How can a nanobody grip a set of helices whose greasy side chains lie beside charged ones? It has to bury the nonpolar surface without leaving charges or backbone groups stripped of water and short of a partner. Here the target was FliS, a flagellar secretion chaperone from Burkholderiales.

Target sequence: MFAPFRSQASAYGRVQVETSVSTADPHALVLMLFDGALSAIATARGALQRQDIEAKGHSIGKAVRIVEEGLRGGLNPAGGELASNLNNLYVYINGRLTHANLRNDDAALQECHDLLSGLRDAWTRMQTPQQNAA

Starting nanobody: QVQLVESGGGVVQPGRSLRLSCAASGFTSSILAMGWYRQAPGKQRELVARIIEVIDSRNYADSVKGRFTISRDNSKNTMYLQMNSLKPEDTAVYYCAALRLGILGPAEIYWGQGTQVTVSS

In silico complex, binder last:
């Protein structure tokens, strides 16, 4: 049984051993989720621009699934106020994506893309271990 | 309790097929990725195939591309590895693995106990 608030060093040690046996680590997998969602939004914007409503809906649906099942579903509930704030942000993003799908609203798609891009950039900067930051 | 239960291993002749199954249970949140690893005697455990269903990503070791296919049945929470055109060098213990993503916390990797695959004349 794992306690979500247990020491990060122990959990990182286990993860590091497993990733040294494979080509992908958990940090890289989260980046793949961001990149997948950003790519799906970009595809939806292109489809909307050319008035391909079926392709637009498919791509928005893909983005919603990645954000909901991957990014929001992957949050550790023991991550405190930051985890709660990110959860709320992902709920907001999914609502905006759904709105954009219903109203063909490119500005809402751009907003979601910008928000996710900023989160991705923050996640990339966390790739360096920060166990000794304090 | 998180459990991964492998099945489908056995002894087969070269050129034959096997289908491995991995039943996952006890997860309280979504499994981000599942995969198959193998370990031959005296060698390090290596990734064989991985699936990240939410982004439609399937990844294979070069040595098995075109012969092995990974798939997932979410209704049964079961992952499969179809292994065709088996070779003696595929002989190994095959392990199912599942990754539960822990954003702002530890990621968790769960392992099955392994199933033996032996390819010999």
């Amino acid at each position: 049984m794992f306690a979500p608030f247990r020491s990060q060093a122990s959990a990182y040690g286990r993860v590091q051993v497993e990733t040294s046996v494979s080509t992908a680590d958990p940090h890289a997998l989260v980046l793949m989720l961001f990149d997948g969602a950003l790519s799906a939004i970009a595809t939806a914007r292109g489809a909307l621009q050319r008035q391909d409503i079926e392709a637009k809906g498919h791509s928005i649906g893909k983005a919603v699934r990645i954000v909901e099942e991957g990014l929001r579903g992957g949050l550790n509930p023991a991550g405190g106020e930051l985890a709660s704030n990110l959860n709320n942000l992902y709920v907001y993003i999914n609502g905006r994506l759904t709105h954009a799908n219903l109203r063909n609203d490119d500005a809402a798609l751009q907003e979601c893309h910008d928000l996710l891009s900023g989160l991705r950039d923050a996640w990339t900067r966390m790739q360096t271990p920060q166990q000794n930051a304090a | 309790q998180v459990q991964l239960v492998e099945s489908g291993g056995g002894v087969v002749q070269p050129g034959r097929s096997l289908r491995l199954s991995c039943a996952a249970s006890g997860f309280t949140s979504s499994i981000l990725a599942m995969g198959w690893y193998r370990q031959a005697p005296g060698k390090q455990r290596e990734l064989v195939a991985r699936i990240i269903e939410v982004i439609d990503s399937r990844n294979y070791a070069d040595s098995v591309k075109g012969r092995f296919t990974i798939s997932r049945d979410n209704s049964k929470n079961t992952m499969y590895l179809q292994m065709n055109s088996l070779k003696p060098e595929d002989t190994a213990v095959y392990y199912c693995a599942a990754l539960r993503l822990g954003i702002l916390g530890p990621a968790e990797i769960y392992w099955g106990q392994g199933t033996q695959v032996t390819v010999s004349s």

All structures and binding outcomes below were computed predictions, with no experiment behind them. Each variant was made from the best design so far, called the template. Numbering runs sequentially along each chain and follows no antibody scheme. Mutations were always in the binder, and three-letter residue names refer to the target unless marked as the binder's.

The first variant changed glutamate 53 to tryptophan in CDR2 and glycine 105 to serine in CDR3. The old residues had only grazed Arg65 and Asn76, respectively. The pair rendered the binder far less potent in prediction. No reliable binding arrangement emerged, so neither mutation could be singled out.

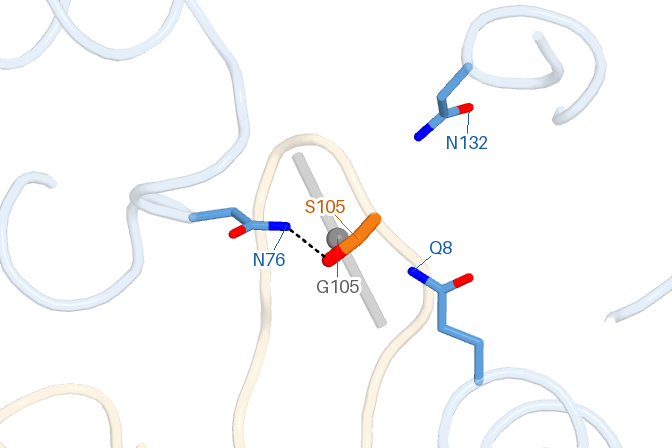
Glycine 105 to serine near Gln8, Asn76 and Asn132, with the old residue gray, the new one orange and target residues blue. These views use one predicted model apiece and draw its polar contacts as dashes; the description keeps to bonds found in a majority of the models.

Next came leucine 101 to glutamine and isoleucine 103 to leucine, both in CDR3. Leucine 101 had rested on Pro26 and Val30. Isoleucine 103 had nestled among Val30, Leu71, Gly74, Leu75 and Trp123, its backbone hydrogen-bonded to those of Gly74 and Asn76. The variant was predicted to be strongly affinity-lowering. It gave no trustworthy complex to inspect, though disturbing the well-connected isoleucine was a plausible cause.

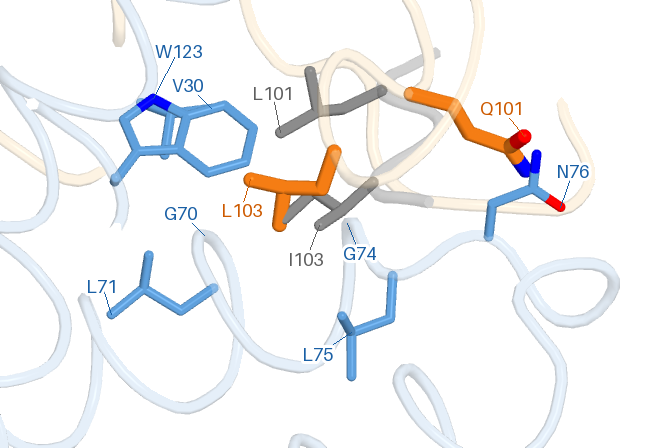
Leucine 101 to glutamine and isoleucine 103 to leucine, with Val30, Leu71, Leu75 and Trp123.

Arginine 50 to lysine in CDR2 was paired with leucine 101 to histidine. The arginine had brushed Thr23 and Ala24, while the leucine had covered Pro26 and Val30. Applied to the template, these mutations heavily disfavored modelled binding. The lysine skimmed Ala24, and the histidine lay against Asn76 and hydrogen-bonded to the Leu75 backbone. The binder shifted, its Ile103 losing Leu71 and its Ala107 losing Pro26, so the new polar contact may have come at the expense of nonpolar fit.

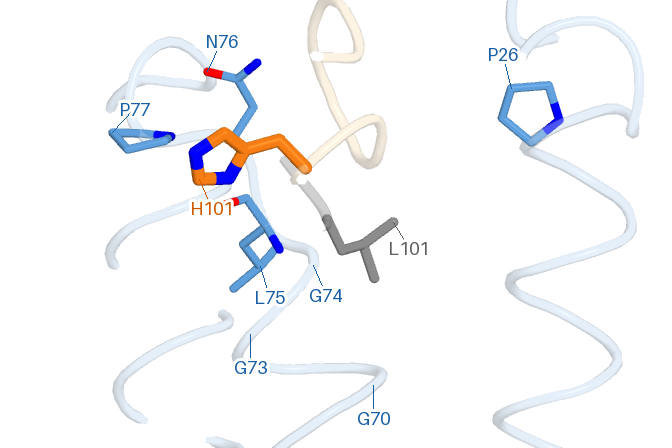
Leucine 101 to histidine, with Pro26, Leu75 and Asn76.

In CDR3, proline 106 to asparagine and alanine 107 to tryptophan replaced residues that had grazed Asn76 and sat against Pro26, respectively. This variant was predicted to perform far worse than the template. It could not be placed with confidence. Losing proline's rigidity or crowding the alanine's site could each have been responsible.

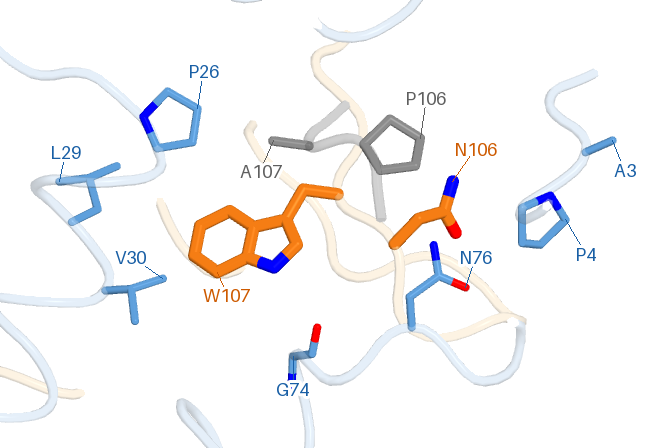
Proline 106 to asparagine and alanine 107 to tryptophan, laid onto the template's pose near Pro26, Val30 and Asn76.

Leucine 101 to glutamine returned, now with isoleucine 109 to threonine in CDR3. The leucine had contacted Pro26 and Val30, and the isoleucine Glu18. The mutations left predicted potency about the same, and the template was retained. In a shifted complex, the glutamine kept both neighbors and hydrogen-bonded to the Pro26 backbone, while the threonine found no lasting partner. This tolerance suggested that leucine at binder position 103 had caused the earlier loss.

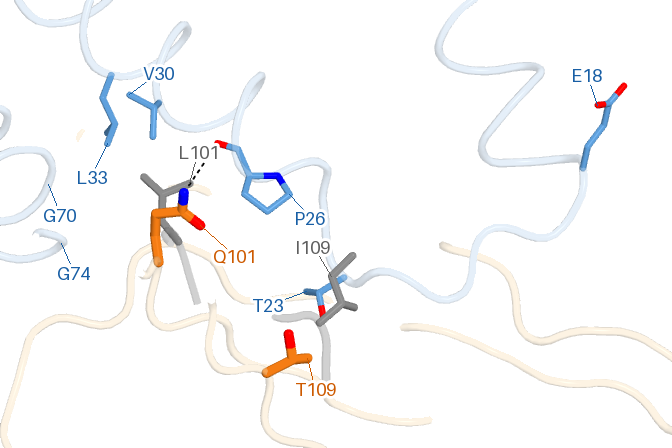
Leucine 101 to glutamine and isoleucine 109 to threonine, with Glu18, Pro26 and Val30.

Arginine 50 to phenylalanine came with glycine 102 to asparagine in CDR3. The arginine had lightly touched Thr23 and Ala24, and the glycine Gly74. The prediction classed this variant as affinity-lowering. Yet the phenylalanine pressed against Val21, Ala24 and Leu29, and the asparagine against Asn76. The binder moved, but the added contacts did not explain the loss.

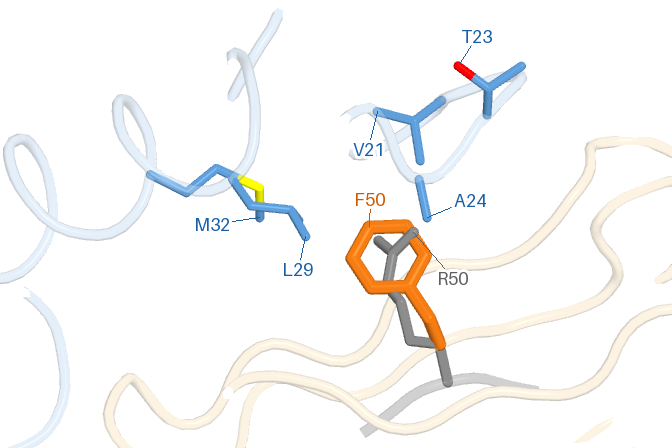
Arginine 50 to phenylalanine, with Val21, Ala24 and Leu29.

Another CDR3 variant changed alanine 107 to aspartate and glutamate 108 to phenylalanine. The alanine had leaned on Pro26, and the glutamate had lacked a steady partner. Together the mutations disfavored computed binding. The aspartate stayed on Pro26 and the phenylalanine scarcely reached Gln16. A carboxylate against a nonpolar ring may have lost water with little in return.

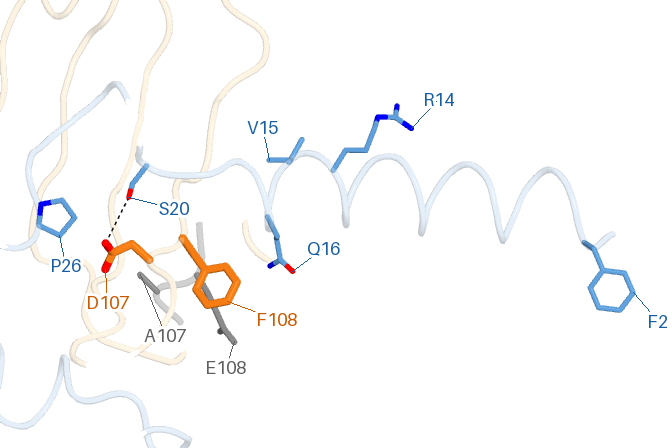
Alanine 107 to aspartate and glutamate 108 to phenylalanine, with Gln16 and Pro26.

Valine 54 to threonine in CDR2 was combined with alanine 107 to isoleucine. The valine had lain against Arg65 and Ile66, and the alanine against Pro26. The variant was expected to bind worse than the template. The isoleucine kept Pro26 as the binder shifted, but the threonine made only glancing contacts with Leu33, Lys62, Arg65, Ile66 and Glu69. Trading a methyl for a hydroxyl probably suited this partly greasy patch poorly, although the isoleucine could also have contributed.

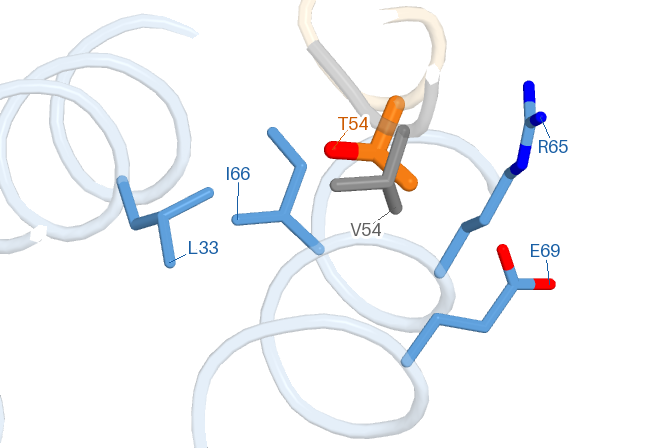
Valine 54 to threonine, with Leu33, Arg65, Ile66 and Glu69.

In CDR1, serine 29 to phenylalanine accompanied leucine 32 to glycine. The serine had skimmed Gly73, and the leucine had rested on Leu29 and Leu33. The pair rendered the binder more potent in prediction, and this variant became the template. Neither new residue held a steady contact. The binder's Ser30, however, gained a hydrogen bond to the Glu69 backbone and contact with Gly73, while its Leu101 lost Val30. The benefit may have been indirect, arising from how the loop settled.

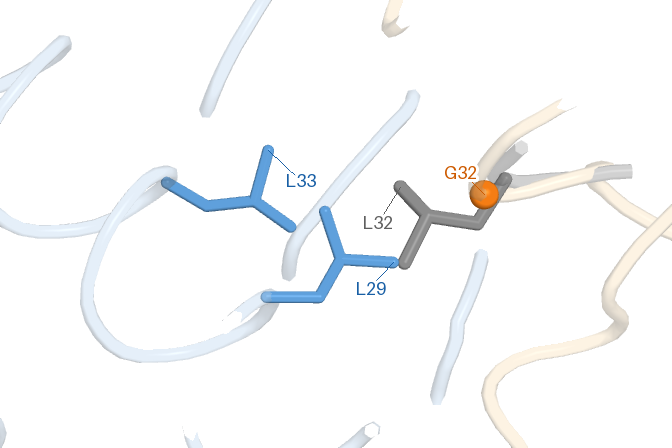
Leucine 32 to glycine, with Leu29 and Leu33.

On this template, leucine 99 to valine in CDR3 was tried with isoleucine 103 to leucine. Leucine 99 had only brushed Ala24 and Leu29, whereas the isoleucine had still filled its pocket beside Trp123. The variant was predicted to be sharply affinity-lowering. The binder moved, and the valine just reached Leu29. The new leucine kept Val30, Leu75 and Trp123 but lost Leu71 and Gly74, including the backbone hydrogen bond to the latter. Leucine and isoleucine are isomers, so this second poor result suggested that shape mattered here as well as greasiness.

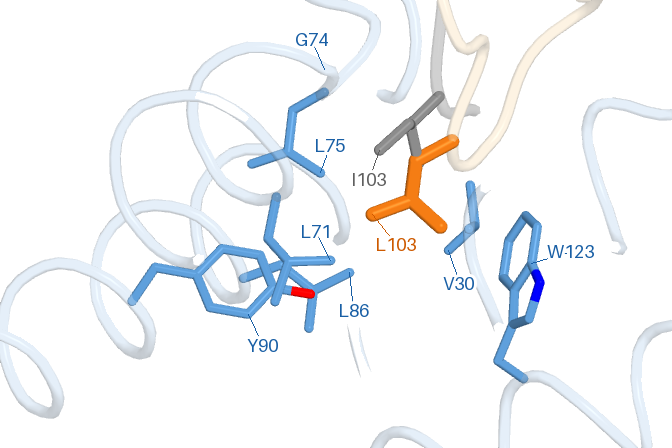
Isoleucine 103 to leucine, with Val30, Leu71, Gly74, Leu75 and Trp123.

Valine 54 to leucine and leucine 101 to valine lengthened one side chain and shortened another. In the template, the first had contacted Ile66 and Glu69, and the second Leu29. The exchange favored modelled binding, and both mutations were carried forward. The new leucine spanned Leu33, Arg65, Ile66 and Glu69, the new valine met Leu33 and Gly74, and the binder's Asp56 gained a salt bridge to Lys62. Covering Leu33 from two loops was a likely benefit, though neither mutation could be credited alone.

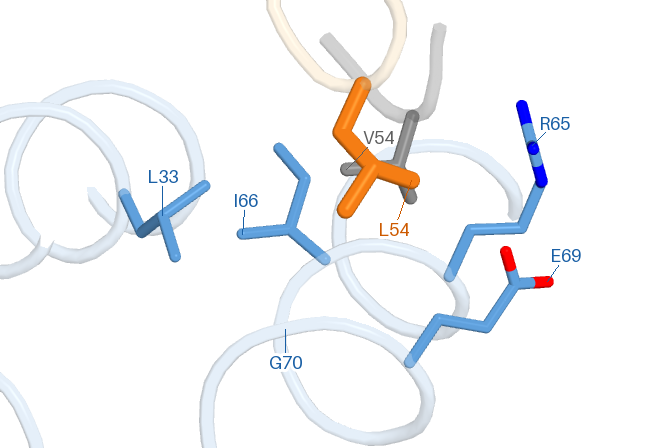
Valine 54 to leucine, with Leu33, Arg65, Ile66 and Glu69.

Serine 30 to valine in CDR1 and glycine 102 to histidine followed. The serine had been in faint contact with Glu69, and the glycine with Gly74 and Trp123. The variant performed far worse than the template in prediction. Both replacements made only marginal contacts, and the displaced binder lost the Lys62 salt bridge and the hold of its Leu54 and Val101 on Leu33. As with asparagine earlier, a side chain at binder position 102 may have distorted the loop.

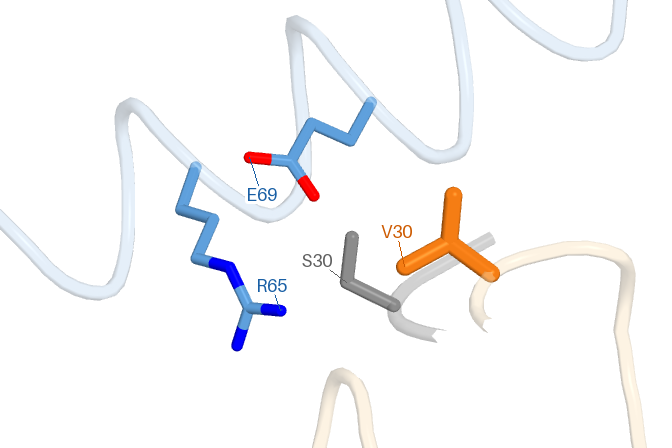
Serine 30 to valine, with Arg65 and Glu69.

Arginine 50 to serine was joined by leucine 104 to tyrosine in CDR3. By now the arginine lay against Thr23 and hydrogen-bonded to its backbone, while the leucine sat on Leu82 and Ala83. The mutations made the binder far less potent in prediction. No dependable complex emerged. Either losing the arginine's reach or adding a bulky phenol could have been to blame.

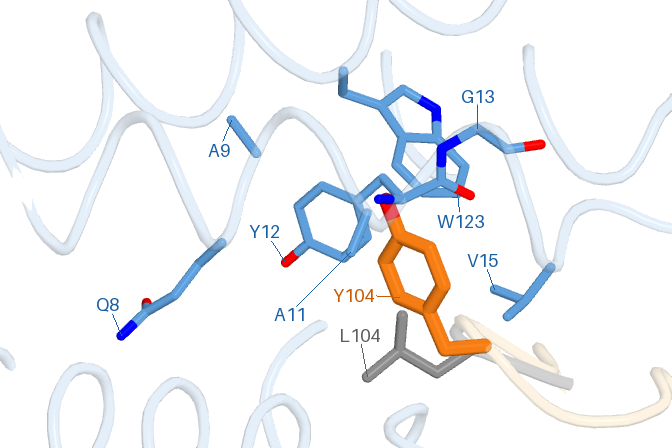
Leucine 104 to tyrosine, laid onto the template's pose near Ala11, Tyr12 and Trp123.

Isoleucine 103 to valine and glycine 105 to alanine altered the residue in the Trp123 pocket and one that had grazed Asn76. The variant was computed to be strongly affinity-lowering. The valine lost packing against Leu71 and Gly74 and the backbone hydrogen bond to Asn76, which the alanine now leaned on. The binder shifted, and its Leu54 left Ile66. Valine may have underfilled the pocket, or alanine may have restricted the loop.

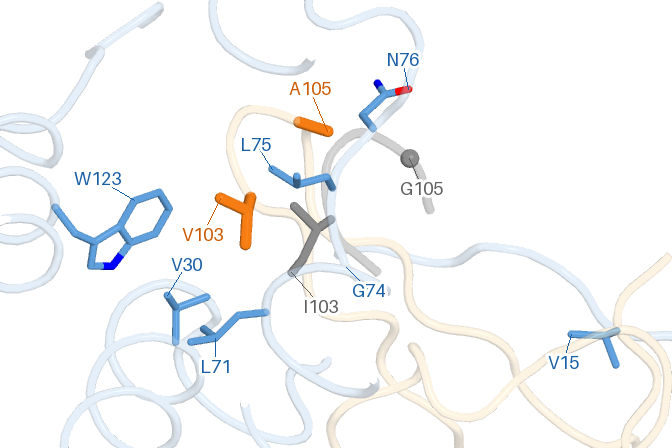
Isoleucine 103 to valine and glycine 105 to alanine, with Val30, Leu71, Asn76 and Trp123.

Serine 30 to arginine and leucine 104 to proline replaced, respectively, a light touch on Glu69 and packing against Leu82 and Ala83. Applied to the template, they greatly disfavored predicted binding. The arginine formed a salt bridge with Glu69 but approached the like-charged Arg65. The proline met Gly79 and made a backbone hydrogen bond to Asn76, abandoning the leucine's partners, and the shifted binder's Ile103 lost Leu71. Repulsion and lost packing probably outweighed the new polar contacts.

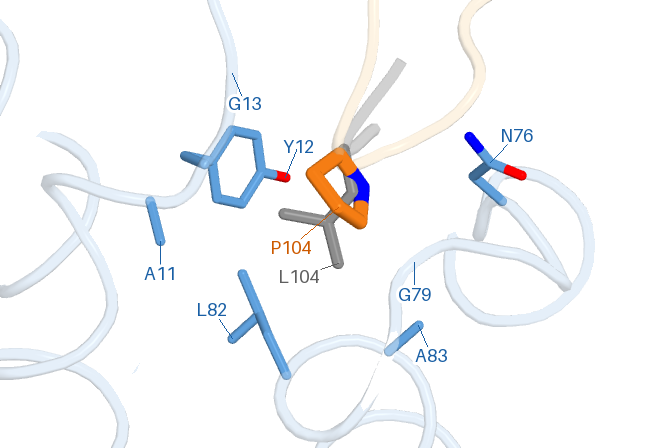
Leucine 104 to proline, with Asn76, Gly79, Leu82 and Ala83.

Isoleucine 31 to asparagine in CDR1 was paired with isoleucine 52 to valine in CDR2. The first had lacked a stable contact, and the second had rested on Leu29 and Met32. This variant was predicted to outperform the template and replaced it. The asparagine also lacked a partner, and the valine kept only Leu29. As the binder resettled, though, its Ser30 packed against Glu69 and its Ala33 against Leu29. The smaller valine may have allowed a closer approach, but its effect was not isolated.

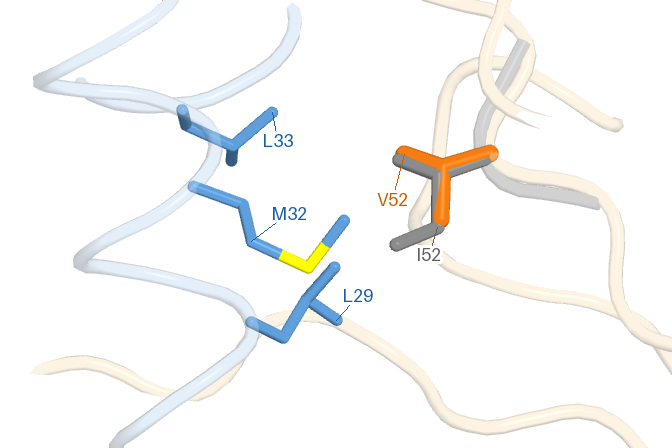
Isoleucine 52 to valine, with Leu29, Met32 and Leu33.

That variant was the best overall, with a confidently modelled interface and far better predicted binding than the start. It carried serine 29 to phenylalanine, isoleucine 31 to asparagine, leucine 32 to glycine, isoleucine 52 to valine, valine 54 to leucine and leucine 101 to valine.

Final nanobody: QVQLVESGGGVVQPGRSLRLSCAASGFTFSNGAMGWYRQAPGKQRELVARIVELIDSRNYADSVKGRFTISRDNSKNTMYLQMNSLKPEDTAVYYCAALRVGILGPAEIYWGQGTQVTVSS

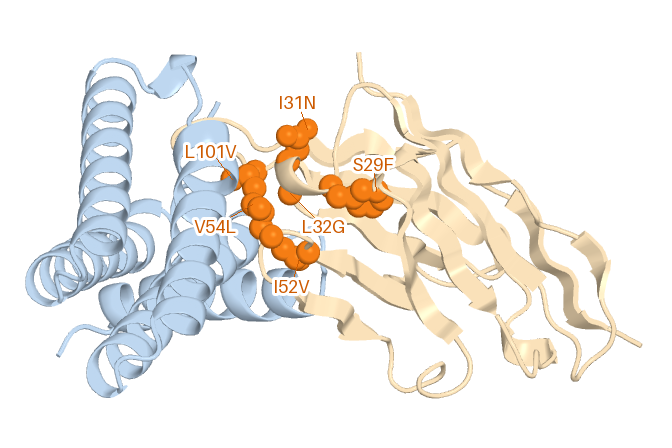
The final complex, with the target pale blue, the binder pale orange and side chains that differ from the start as orange spheres.

The predictions favored well-fitted aliphatic side chains at the center of the interface. The binder's Ile103 occupied the pocket formed by Val30, Leu71, Leu75 and Trp123 and paired its backbone with Gly74 and Asn76, while its Leu104 covered Leu82, Ala83 and Leu86. The surface from Pro26 to Leu33 was met by the binder's Ala33, Val52, Leu54, Ile55, Leu99, Val101 and Ala107. Polar contacts completed the site: the binder's Ser30 hydrogen-bonded to Glu69, its Glu53 formed a salt bridge with Arg65, and its Tyr37 and Arg50 engaged Thr23.

Because mutations came in pairs, the advice for any one position is an inference. In the binder, the predictions favored keeping Arg50, Ile103, Leu104, Gly102, Gly105 and the small Ala107, with leucine at 54 and compact residues at 32, 52 and 101. They disfavored variants with threonine at 54, bulk or charge at 107, or a positive charge beside the target's Arg65. Above all, they argued against reshaping the CDR3 tip, even with substitutions that looked conservative.